Q: The target is a YraN family protein from a Chloroflexota bacterium.

Target sequence: MSLLTRRRRRLGEAGEDLAAELLRGQGWEVTARNFRCRQGEIDLVCRRGGEVALVEVKTRLGAGHGAPVEALDGSKRRAMAGCLAEYRAATGWRGPVRFRLVGISLEVLDDVLA

Starting minibinder: DKSEIDFLFKLSGKDPKRIQKRVKKLLKELLEDSGVTVVYIIRPDKNRYEIKFYVYPDGNSKSVRKVTLTIAALDL

In silico complex, binder last:
């Protein structure tokens, strides 16, 4: 495994850790991480009061980016919906569920200070 | 510098040390053991944070990388 591939994987893991802490700061309890189902996986499962959030976390290196909005394609959206059905079956949850995207962008620009 | 990070994370309503730990872990994976100096922190709105750092690779204070970290949440 190359150094860059290990760094990308560790960067993704660190991004999920940061997203979990920020969601906790917003009142969410993280109840599961990397919830695997037949259609894919959900990065974070969170509860707040009477609602559940199924959360995808995207960490990217890139210039000029804000949040990676509308980055989810139709296959990922279908996978999240399928994971919702499995989540309900596994836990018995019948309350509201929302899908969320947490985008984390790292932009690196070389600069010289005098 | 440290106070700028603490100020923004206090606005998040949580223990700033936990958020600082996660930000430092994220930057450590980027930084290859380079030193990190936080220059300033901007919060453009309640769902988005922008944090800027200067990085001095291998102790070279005249060569710097500027790192912008943006975090945003979106309901789907």
């Amino acid at each position: 495994m190359s150094l860059l591939t290990r760094r990308r994987r560790r960067l993704g893991e660190a991004g999920e850790d940061l997203a979990a802490e920020l969601l906790r700061g917003q009142g969410w309890e993280v109840t599961a991480r990397n919830f695997r189902c037949r259609q894919g996986e959900i990065d974070l499962v969170c509860r707040r009061g009477g609602e559940v959030a199924l959360v995808e976390v995207k960490t990217r290196l890139g210039a000029g980016h804000g949040a990676p909005v509308e980055a989810l394609d139709g296959s990922k959206r279908r996978a999240m919906a399928g994971c919702l059905a499995e989540y309900r079956a596994a836990t018995g949850w019948r309350g509201p569920v929302r899908f969320r995207l947490v985008g984390i962008s790292l932009e690196v620009l070389d600069d010289v200070l005098a | 510098d440290k106070s700028e990070i603490d100020f923004l994370f206090k606005l998040s309503g949580k223990d700033p040390k936990r958020i600082q730990k996660r930000v430092k872990k994220l930057l450590k994976e980027l930084l290859e053991d380079s030193g990190v100096t936080v220059v300033y922190i901007i919060r453009p709105d309640k769902n988005r944070y922008e944090i800027k750092f200067y990085v001095y690779p291998d102790g070279n204070s005249k060569s710097v990388r500027k790192v912008t970290l943006t975090i945003a949440a979106l309901d789907l």

A: All structures and binding outcomes here are computed predictions, not measurements.

Q: Take R18Q, L30W and A72F. Binder Arg18 forms a salt bridge with target Glu21, helix residue Leu30 grazes target Leu61, and strand residue Ala72 pairs backbones with target Gly103. What happens to complex formation?

A: It is predicted to be about unaffected, so the parent sequence stays. Trp30 reaches target Leu11, Leu61 and Leu106, and Phe72 adds target Pro68 and Leu101, while Gln18 loses the salt bridge. Gains and losses may cancel.

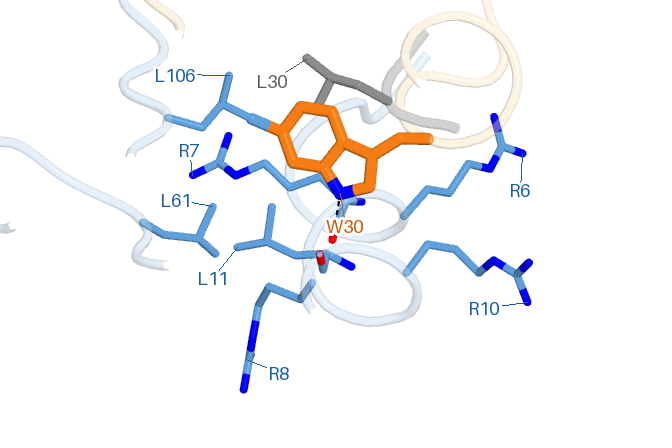
L30W near target Leu11, Leu61 and Leu106, with the old binder overlaid on the new pose: old side chain gray, new one orange, target residues blue. The close-ups each come from a single predicted structure, whose polar contacts are dashed; the description keeps to bonds found in a majority of the models.

Q: Binder Leu69, in the strand that pairs with the target, rests against target Leu106. How does L69I stack up against the parent sequence?

A: Roughly level in predicted binding, and it is not kept. Ile69 touches the same leucine, so either hydrophobic shape seems to fit.

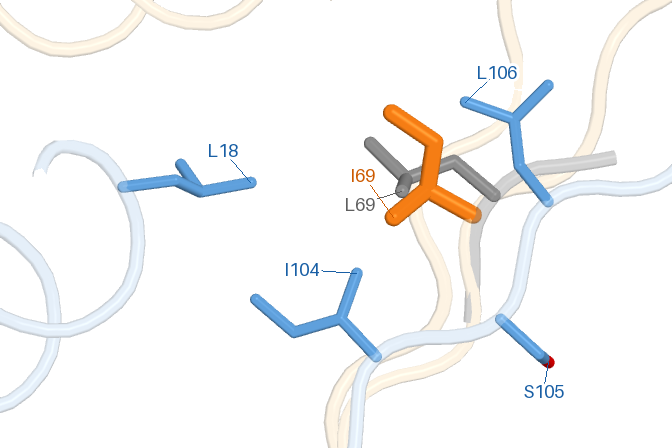
L69I beside target Ile104 and Leu106.

Q: Consider R22K, T70N and A73I. Binder Arg22 forms salt bridges with target Asp17 and Glu21, Thr70 touches target Gly66 and pairs with Ser105, and Ala73 skims target Val102. Upgrade or downgrade?

A: A predicted upgrade, and this becomes the parent sequence. Asn70 hydrogen-bonds to the backbone of target Gly66 and touches Pro68, while Ile73 settles against target Val102. Lys22 keeps its neighbours but neither salt bridge. A closer fit along the strand may explain the gain, though no change is isolated.

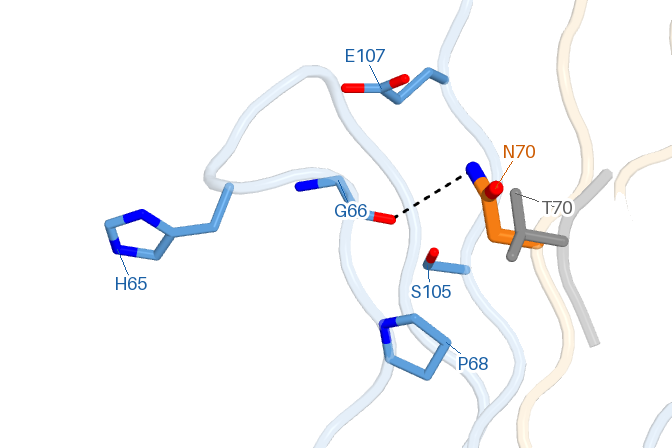
T70N with target Gly66, Pro68 and Ser105.

Q: Binder Thr68 pairs backbones with target Glu107, and Leu69 touches target Leu106. What do T68I and L69I do to complex formation?

A: They are predicted to leave it much the same, and are dropped. Both isoleucines preserve those contacts, probably because their branched side chains suit a strand.

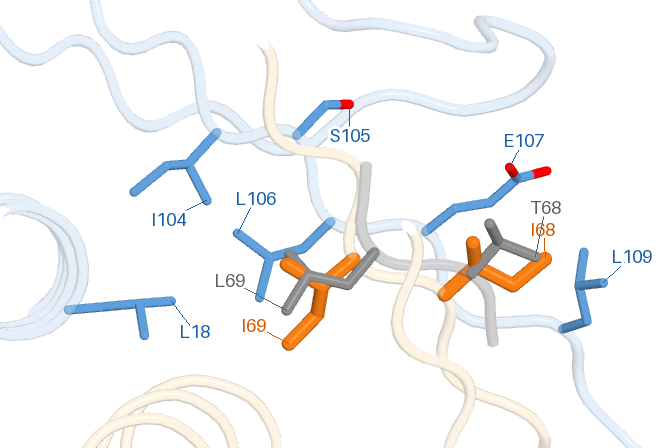
T68I and L69I along target Leu106, Glu107 and Leu109.

Q: How does R18K with Y56F compare? Binder Arg18 pairs with target Glu21 but lies near the like-charged target Arg24; Tyr56, in the binder's second strand, has no steady contact.

A: Predicted binding is roughly level, so neither is kept. Lys18 touches target Glu21 without a salt bridge, and Phe56 only brushes target Leu113. That bridge appears dispensable, perhaps because the nearby repulsion offsets it.

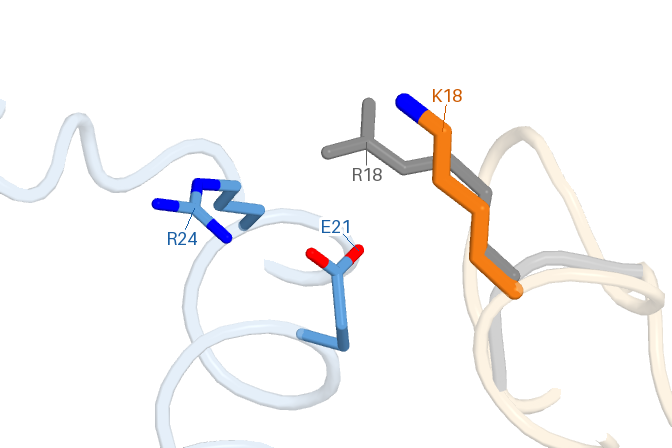
R18K near target Glu21 and Arg24.

Q: R18D reverses the charge facing target Glu21, and V23Y enlarges a binder helix residue touching target Leu18. Upgrade or downgrade?

A: A predicted sideways move, leaving the parent sequence in place. Asp18 has no lasting contact, and Tyr23 still meets target Leu18. The larger ring apparently fits without finding new partners.

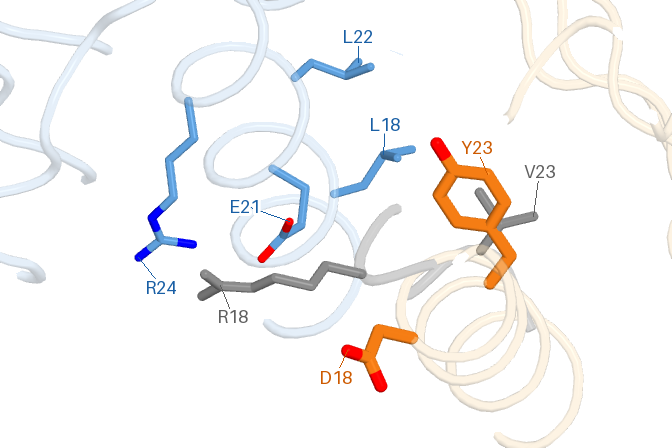
V23Y and R18D facing target Leu18, Glu21 and Arg24.

Q: R18N again replaces the partner of target Glu21. It comes with V64F, where the binder's loop valine bonds to the backbone of target Asp111 and touches Leu113. How does complex formation respond?

A: Little change is predicted, and neither is kept. Asn18 still touches target Glu21. Phe64 lies against target Val112, Leu113 and Ala114, its backbone bond shifting to Val112. Binder Arg65 loses its salt bridge with target Asp110, so contacts seem traded rather than added.

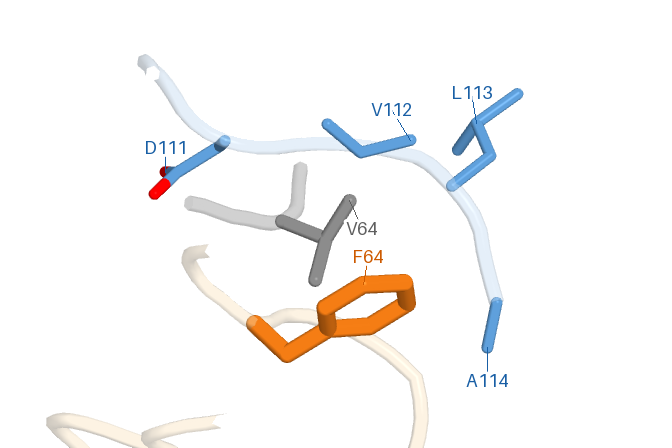
V64F along target Asp111 to Ala114.

Q: Take K14R, K66R and I71F. Binder Lys14 has no steady contact, Lys66 pairs backbones with target Leu109, and Ile71 nestles among target Leu18, Leu22 and Ile104. How does this stack up?

A: Behind the parent sequence in predicted binding, so it is dropped. Arg14 grazes target Arg24 and Arg66 keeps its pairing. Phe71 loses target Leu18, and neighbouring Asn70 loses target Gly66 and Pro68. The ring may fit this hydrophobic patch poorly, though the other changes could contribute.

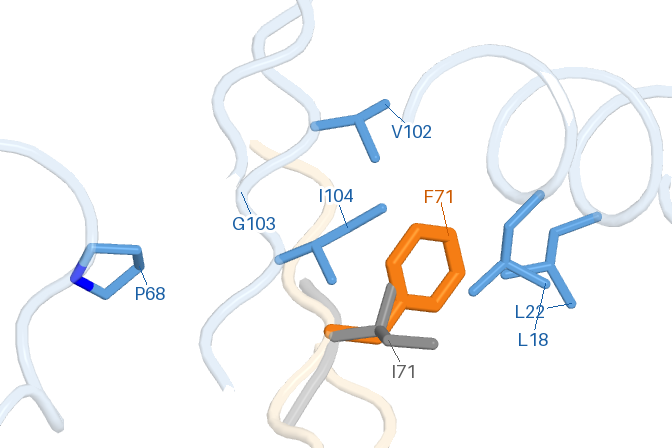
I71F among target Leu18, Leu22 and Ile104.

Q: What about E29K, L30R and N47P? Binder Glu29 forms a salt bridge with target Arg10, Leu30 touches target Leu61 and Leu106, and loop residue Asn47 brushes target Gln26 and Arg100. Upgrade or downgrade?

A: A predicted downgrade, and it is discarded. The complex is too uncertain to read contacts from. Two new positive charges near target Arg7 and Arg10 could be repelled, or the proline could distort its loop.

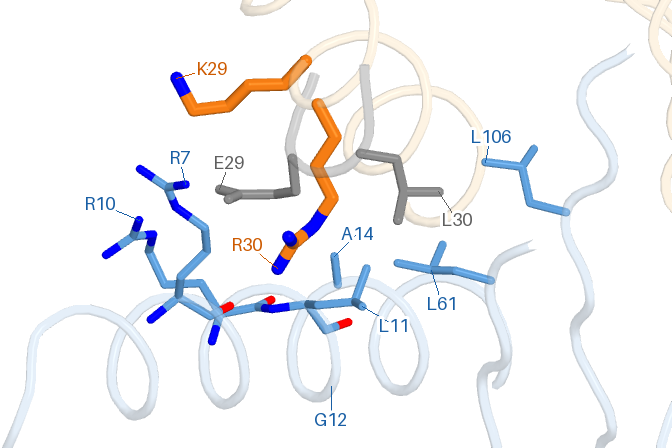
L30R and E29K, overlaid on the earlier design's pose, near target Arg7, Arg10 and Leu61.

Q: R18F replaces the arginine beside target Glu21, and Y49E replaces a tyrosine in the binder's second strand that rests on target Leu22. What is the effect on complex formation?

A: It is predicted to be disfavoured, so the parent sequence stands. Phe18 finds no steady partner, and Glu49 hydrogen-bonds to target Gln26 instead of covering Leu22. Since binder position 18 has tolerated several replacements, that lost hydrophobic cover is the likelier cause.

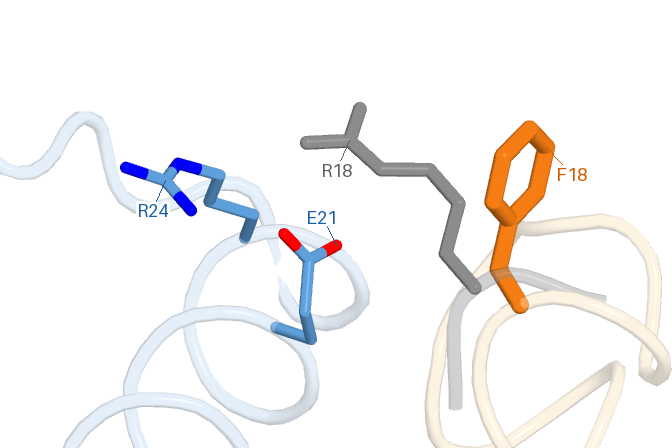
R18F near target Glu21 and Arg24.

Q: Consider I19V, K66L and A72D. Binder Ile19 touches target Glu21 and Leu22, Lys66 pairs with target Leu109, and Ala72 pairs with target Gly103 and touches Pro68. How does this compare?

A: Roughly level in the prediction, and it is not kept. Val19 retains its contacts, and Leu66 adds packing against target Leu109 and Val112. Asp72 keeps its pairing, but both it and Asn70 lose target Pro68, possibly offsetting that gain.

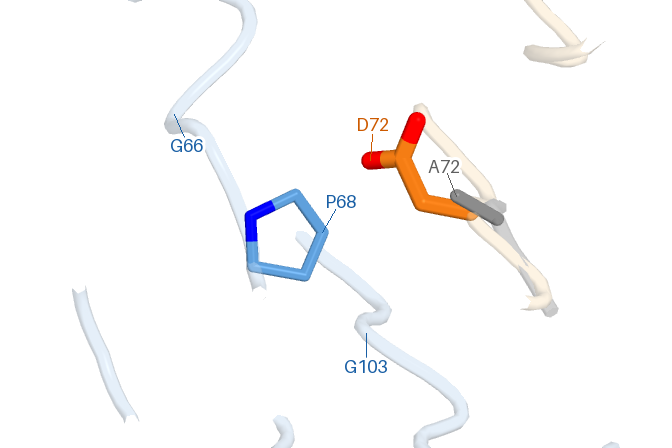
A72D near target Gly66, Pro68 and Gly103.

Q: Binder Leu30 touches target Leu61 and Leu106, and strand residue Val67 touches target Val108. Is L30D with V67W an upgrade or a downgrade?

A: A predicted upgrade, and both are carried forward. Trp67 spans target Leu106 and Val108, while Asp30 only skims target Arg7 and Leu61. Binder Leu26 and Leu27 take up the leucine contacts it gives away. The broad tryptophan ring plausibly helps by covering more hydrophobic surface, but it is not isolated.

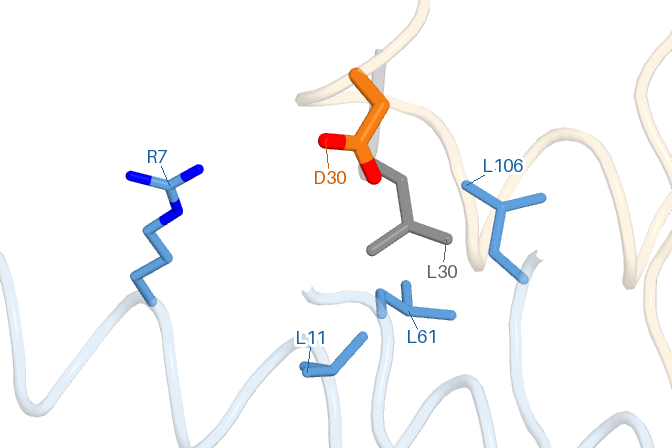
L30D among target Arg7, Leu11, Leu61 and Leu106.

Q: Binder Asp30 makes only those glancing contacts, and Lys66, besides pairing with target Leu109, now forms a salt bridge with target Asp111. What do D30I and K66L do to complex formation?

A: It is predicted to be favoured, giving a new parent sequence. Ile30 meets target Leu61, and Leu66 trades the salt bridge for side-chain contact with target Leu109. Both put hydrophobic groups against leucines, a likely benefit, although K66L earlier belonged to a level variant.

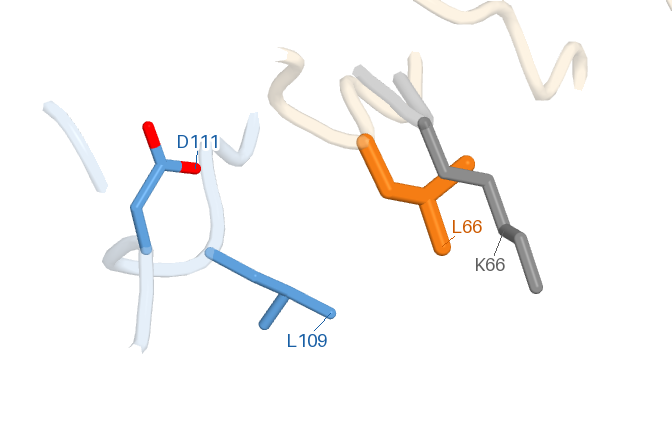
K66L with target Leu109 and Asp111.

Q: Binder Leu69 lies against target Leu106, and Asp75, near the strand's end, forms salt bridges with target Arg98 and Arg100. How does L69H with D75Y stack up?

A: Far behind in predicted binding, and it is dropped. No reliable arrangement emerges. Histidine brings polarity to a hydrophobic contact and tyrosine removes the charge that matches those arginines; either could be responsible.

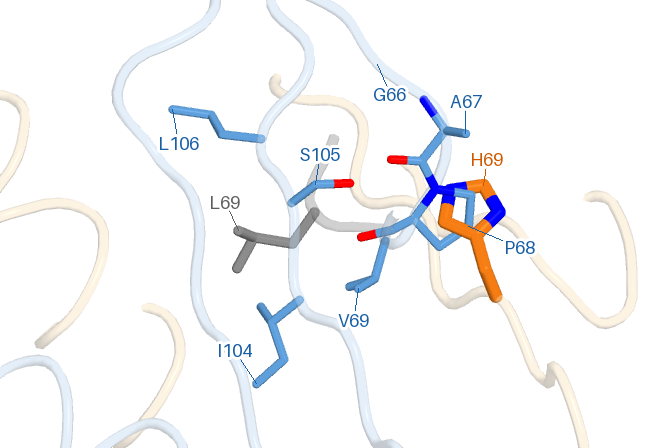
L69H, overlaid on the earlier design's pose, near target Ile104 and Leu106.

Q: Take V64A, N70V and I71M. Binder Val64 now grazes target Asp111; Asn70 touches target Pro68, pairs with Ser105 and hydrogen-bonds to Glu107; Ile71 contacts target Leu22 and Ile104. Upgrade or downgrade?

A: A large predicted downgrade, so the parent sequence stays. The binder's placement is uncertain, leaving only inference: valine cannot make asparagine's side-chain hydrogen bond, and flexible methionine may fill isoleucine's site less snugly.

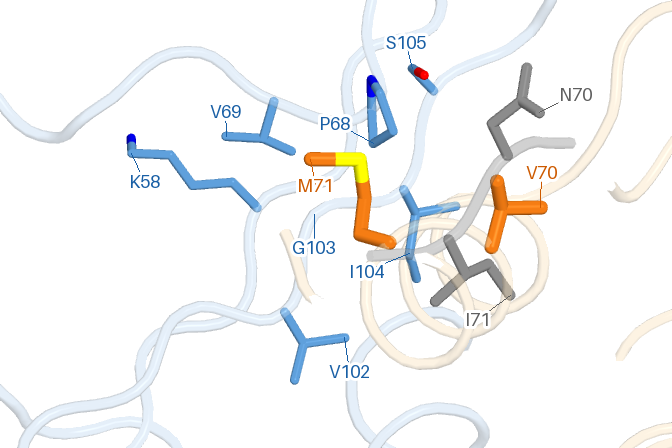
I71M and N70V, overlaid on the earlier design's pose, near target Pro68, Ile104 and Ser105.

Q: Leu31, near the end of the binder's helix, has no steady target contact. What does L31F do to complex formation?

A: It is predicted to be favoured, and L31F joins the parent sequence. Phe31 reaches target Arg7 and Leu106; an aromatic ring suits both an arginine's flat face and a leucine. The helix seems to resettle, with Ile30 gaining target Arg7 and Arg10 while Lys22 loses target Asp17 and Leu18. This lone change earns the credit.

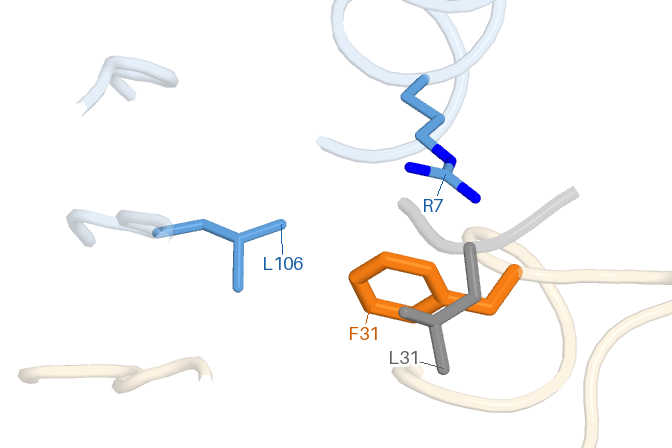
L31F with target Arg7 and Leu106.

Q: Binder Trp67 now covers target Leu106, Glu107 and Val108, and Ala72 pairs with target Gly103. How does W67V with A72D compare?

A: Behind in predicted binding, so neither is kept. Val67 touches only target Val108, Asp72 keeps its pairing, and Ile30 loses target Arg7 and Arg10. A72D appeared in a level variant earlier, so suspicion falls on the missing ring.

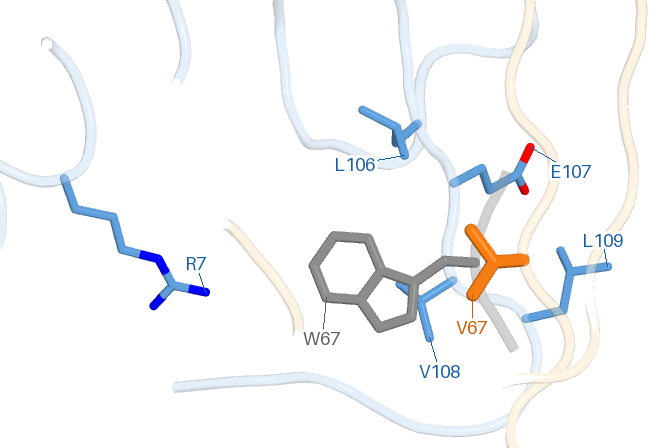
W67V beside target Leu106, Glu107 and Val108.

Q: Suppose W67V, removing that same cover, comes with T68I. Binder Thr68 pairs with target Glu107 and touches Leu109. Upgrade or downgrade?

A: A large predicted downgrade, and it is discarded. Ile68 keeps threonine's contacts, but Val67 reaches only target Leu106, and Ile30 again leaves the target's arginines. Losing tryptophan is the likely cause, though the contacts do not explain the steeper drop.

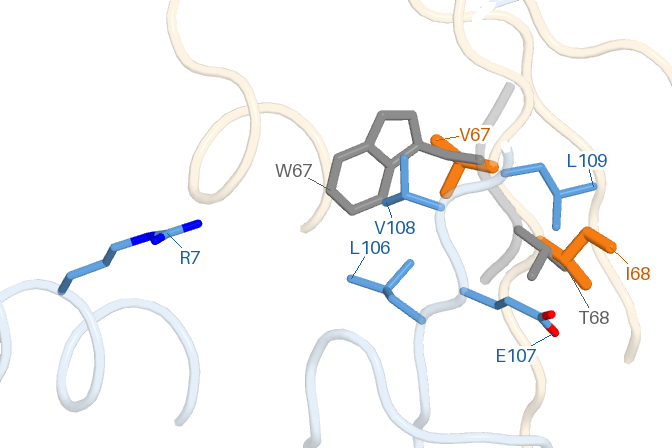
W67V and T68I along target Leu106 to Leu109.

Q: And W67V with V64R? Binder Trp67 spans target Leu106 to Val108, while Val64 now touches target Val112 and bonds to its backbone. How does complex formation fare?

A: It is predicted to be strongly disfavoured, and the parent sequence stays. Arg64 loses target Val112 and merely brushes Asp111; Val67 retains only target Val108. Every variant removing Trp67 falls behind and shifts the helix contacts similarly, suggesting the ring also helps position the helix, although each carries a second change.

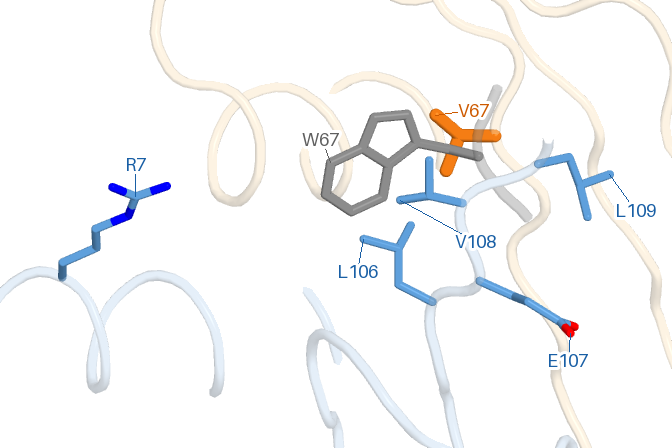
W67V near target Arg7, Leu106 and Val108.

Q: Which design is best overall?

A: The one carrying R22K, L30I, L31F, K66L, V67W, T70N and A73I. It is predicted to bind far better than the start, with a confidently modelled interface.

Final sequence: DKSEIDFLFKLSGKDPKRIQKKVKKLLKEIFEDSGVTVVYIIRPDKNRYEIKFYVYPDGNSKSVRLWTLNIAILDL

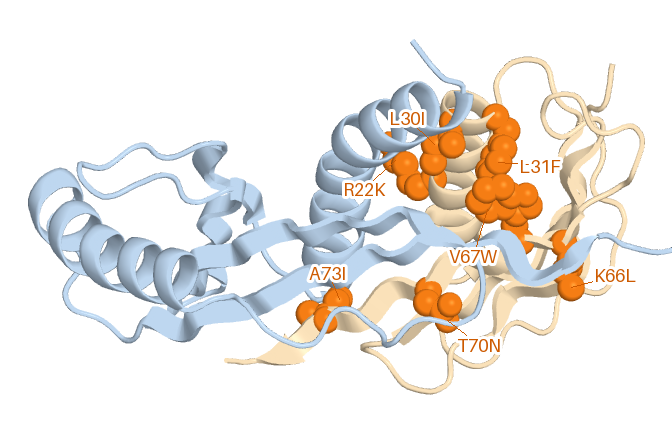
The final complex, with the target pale blue, the binder pale orange and side chains that differ from the start as orange spheres.

Q: What does this target want from a binder?

A: The predictions favour a binder strand, residues 66 to 76, pairing backbones with the target from Phe99 to Asp110. Along it they favour hydrophobic side chains: Leu66 against target Leu109, a broad Trp67 over target Leu106 and Val108, leucine or isoleucine at 69, Ile71 among target Leu18, Leu22 and Ile104, and Ile73 on target Val102. Polar Asn70 fits too, and acidic Asp75 matches target Arg98 and Arg100.

On the binder's helix, they favour aromatic Phe31 and hydrophobic Ile30 against target Arg7 and Leu106, although aspartate at 30 also appears in an improved variant. Binder Tyr49 covers target Leu22, while the salt bridge from binder position 18 appears expendable.

Most evidence on what to avoid comes from combined changes. The predictions discourage shrinking Trp67, placing positive charges at binder positions 29 and 30, swapping Ile71 for phenylalanine or methionine, putting histidine at 69 or glutamate at 49, and removing the charge at 75.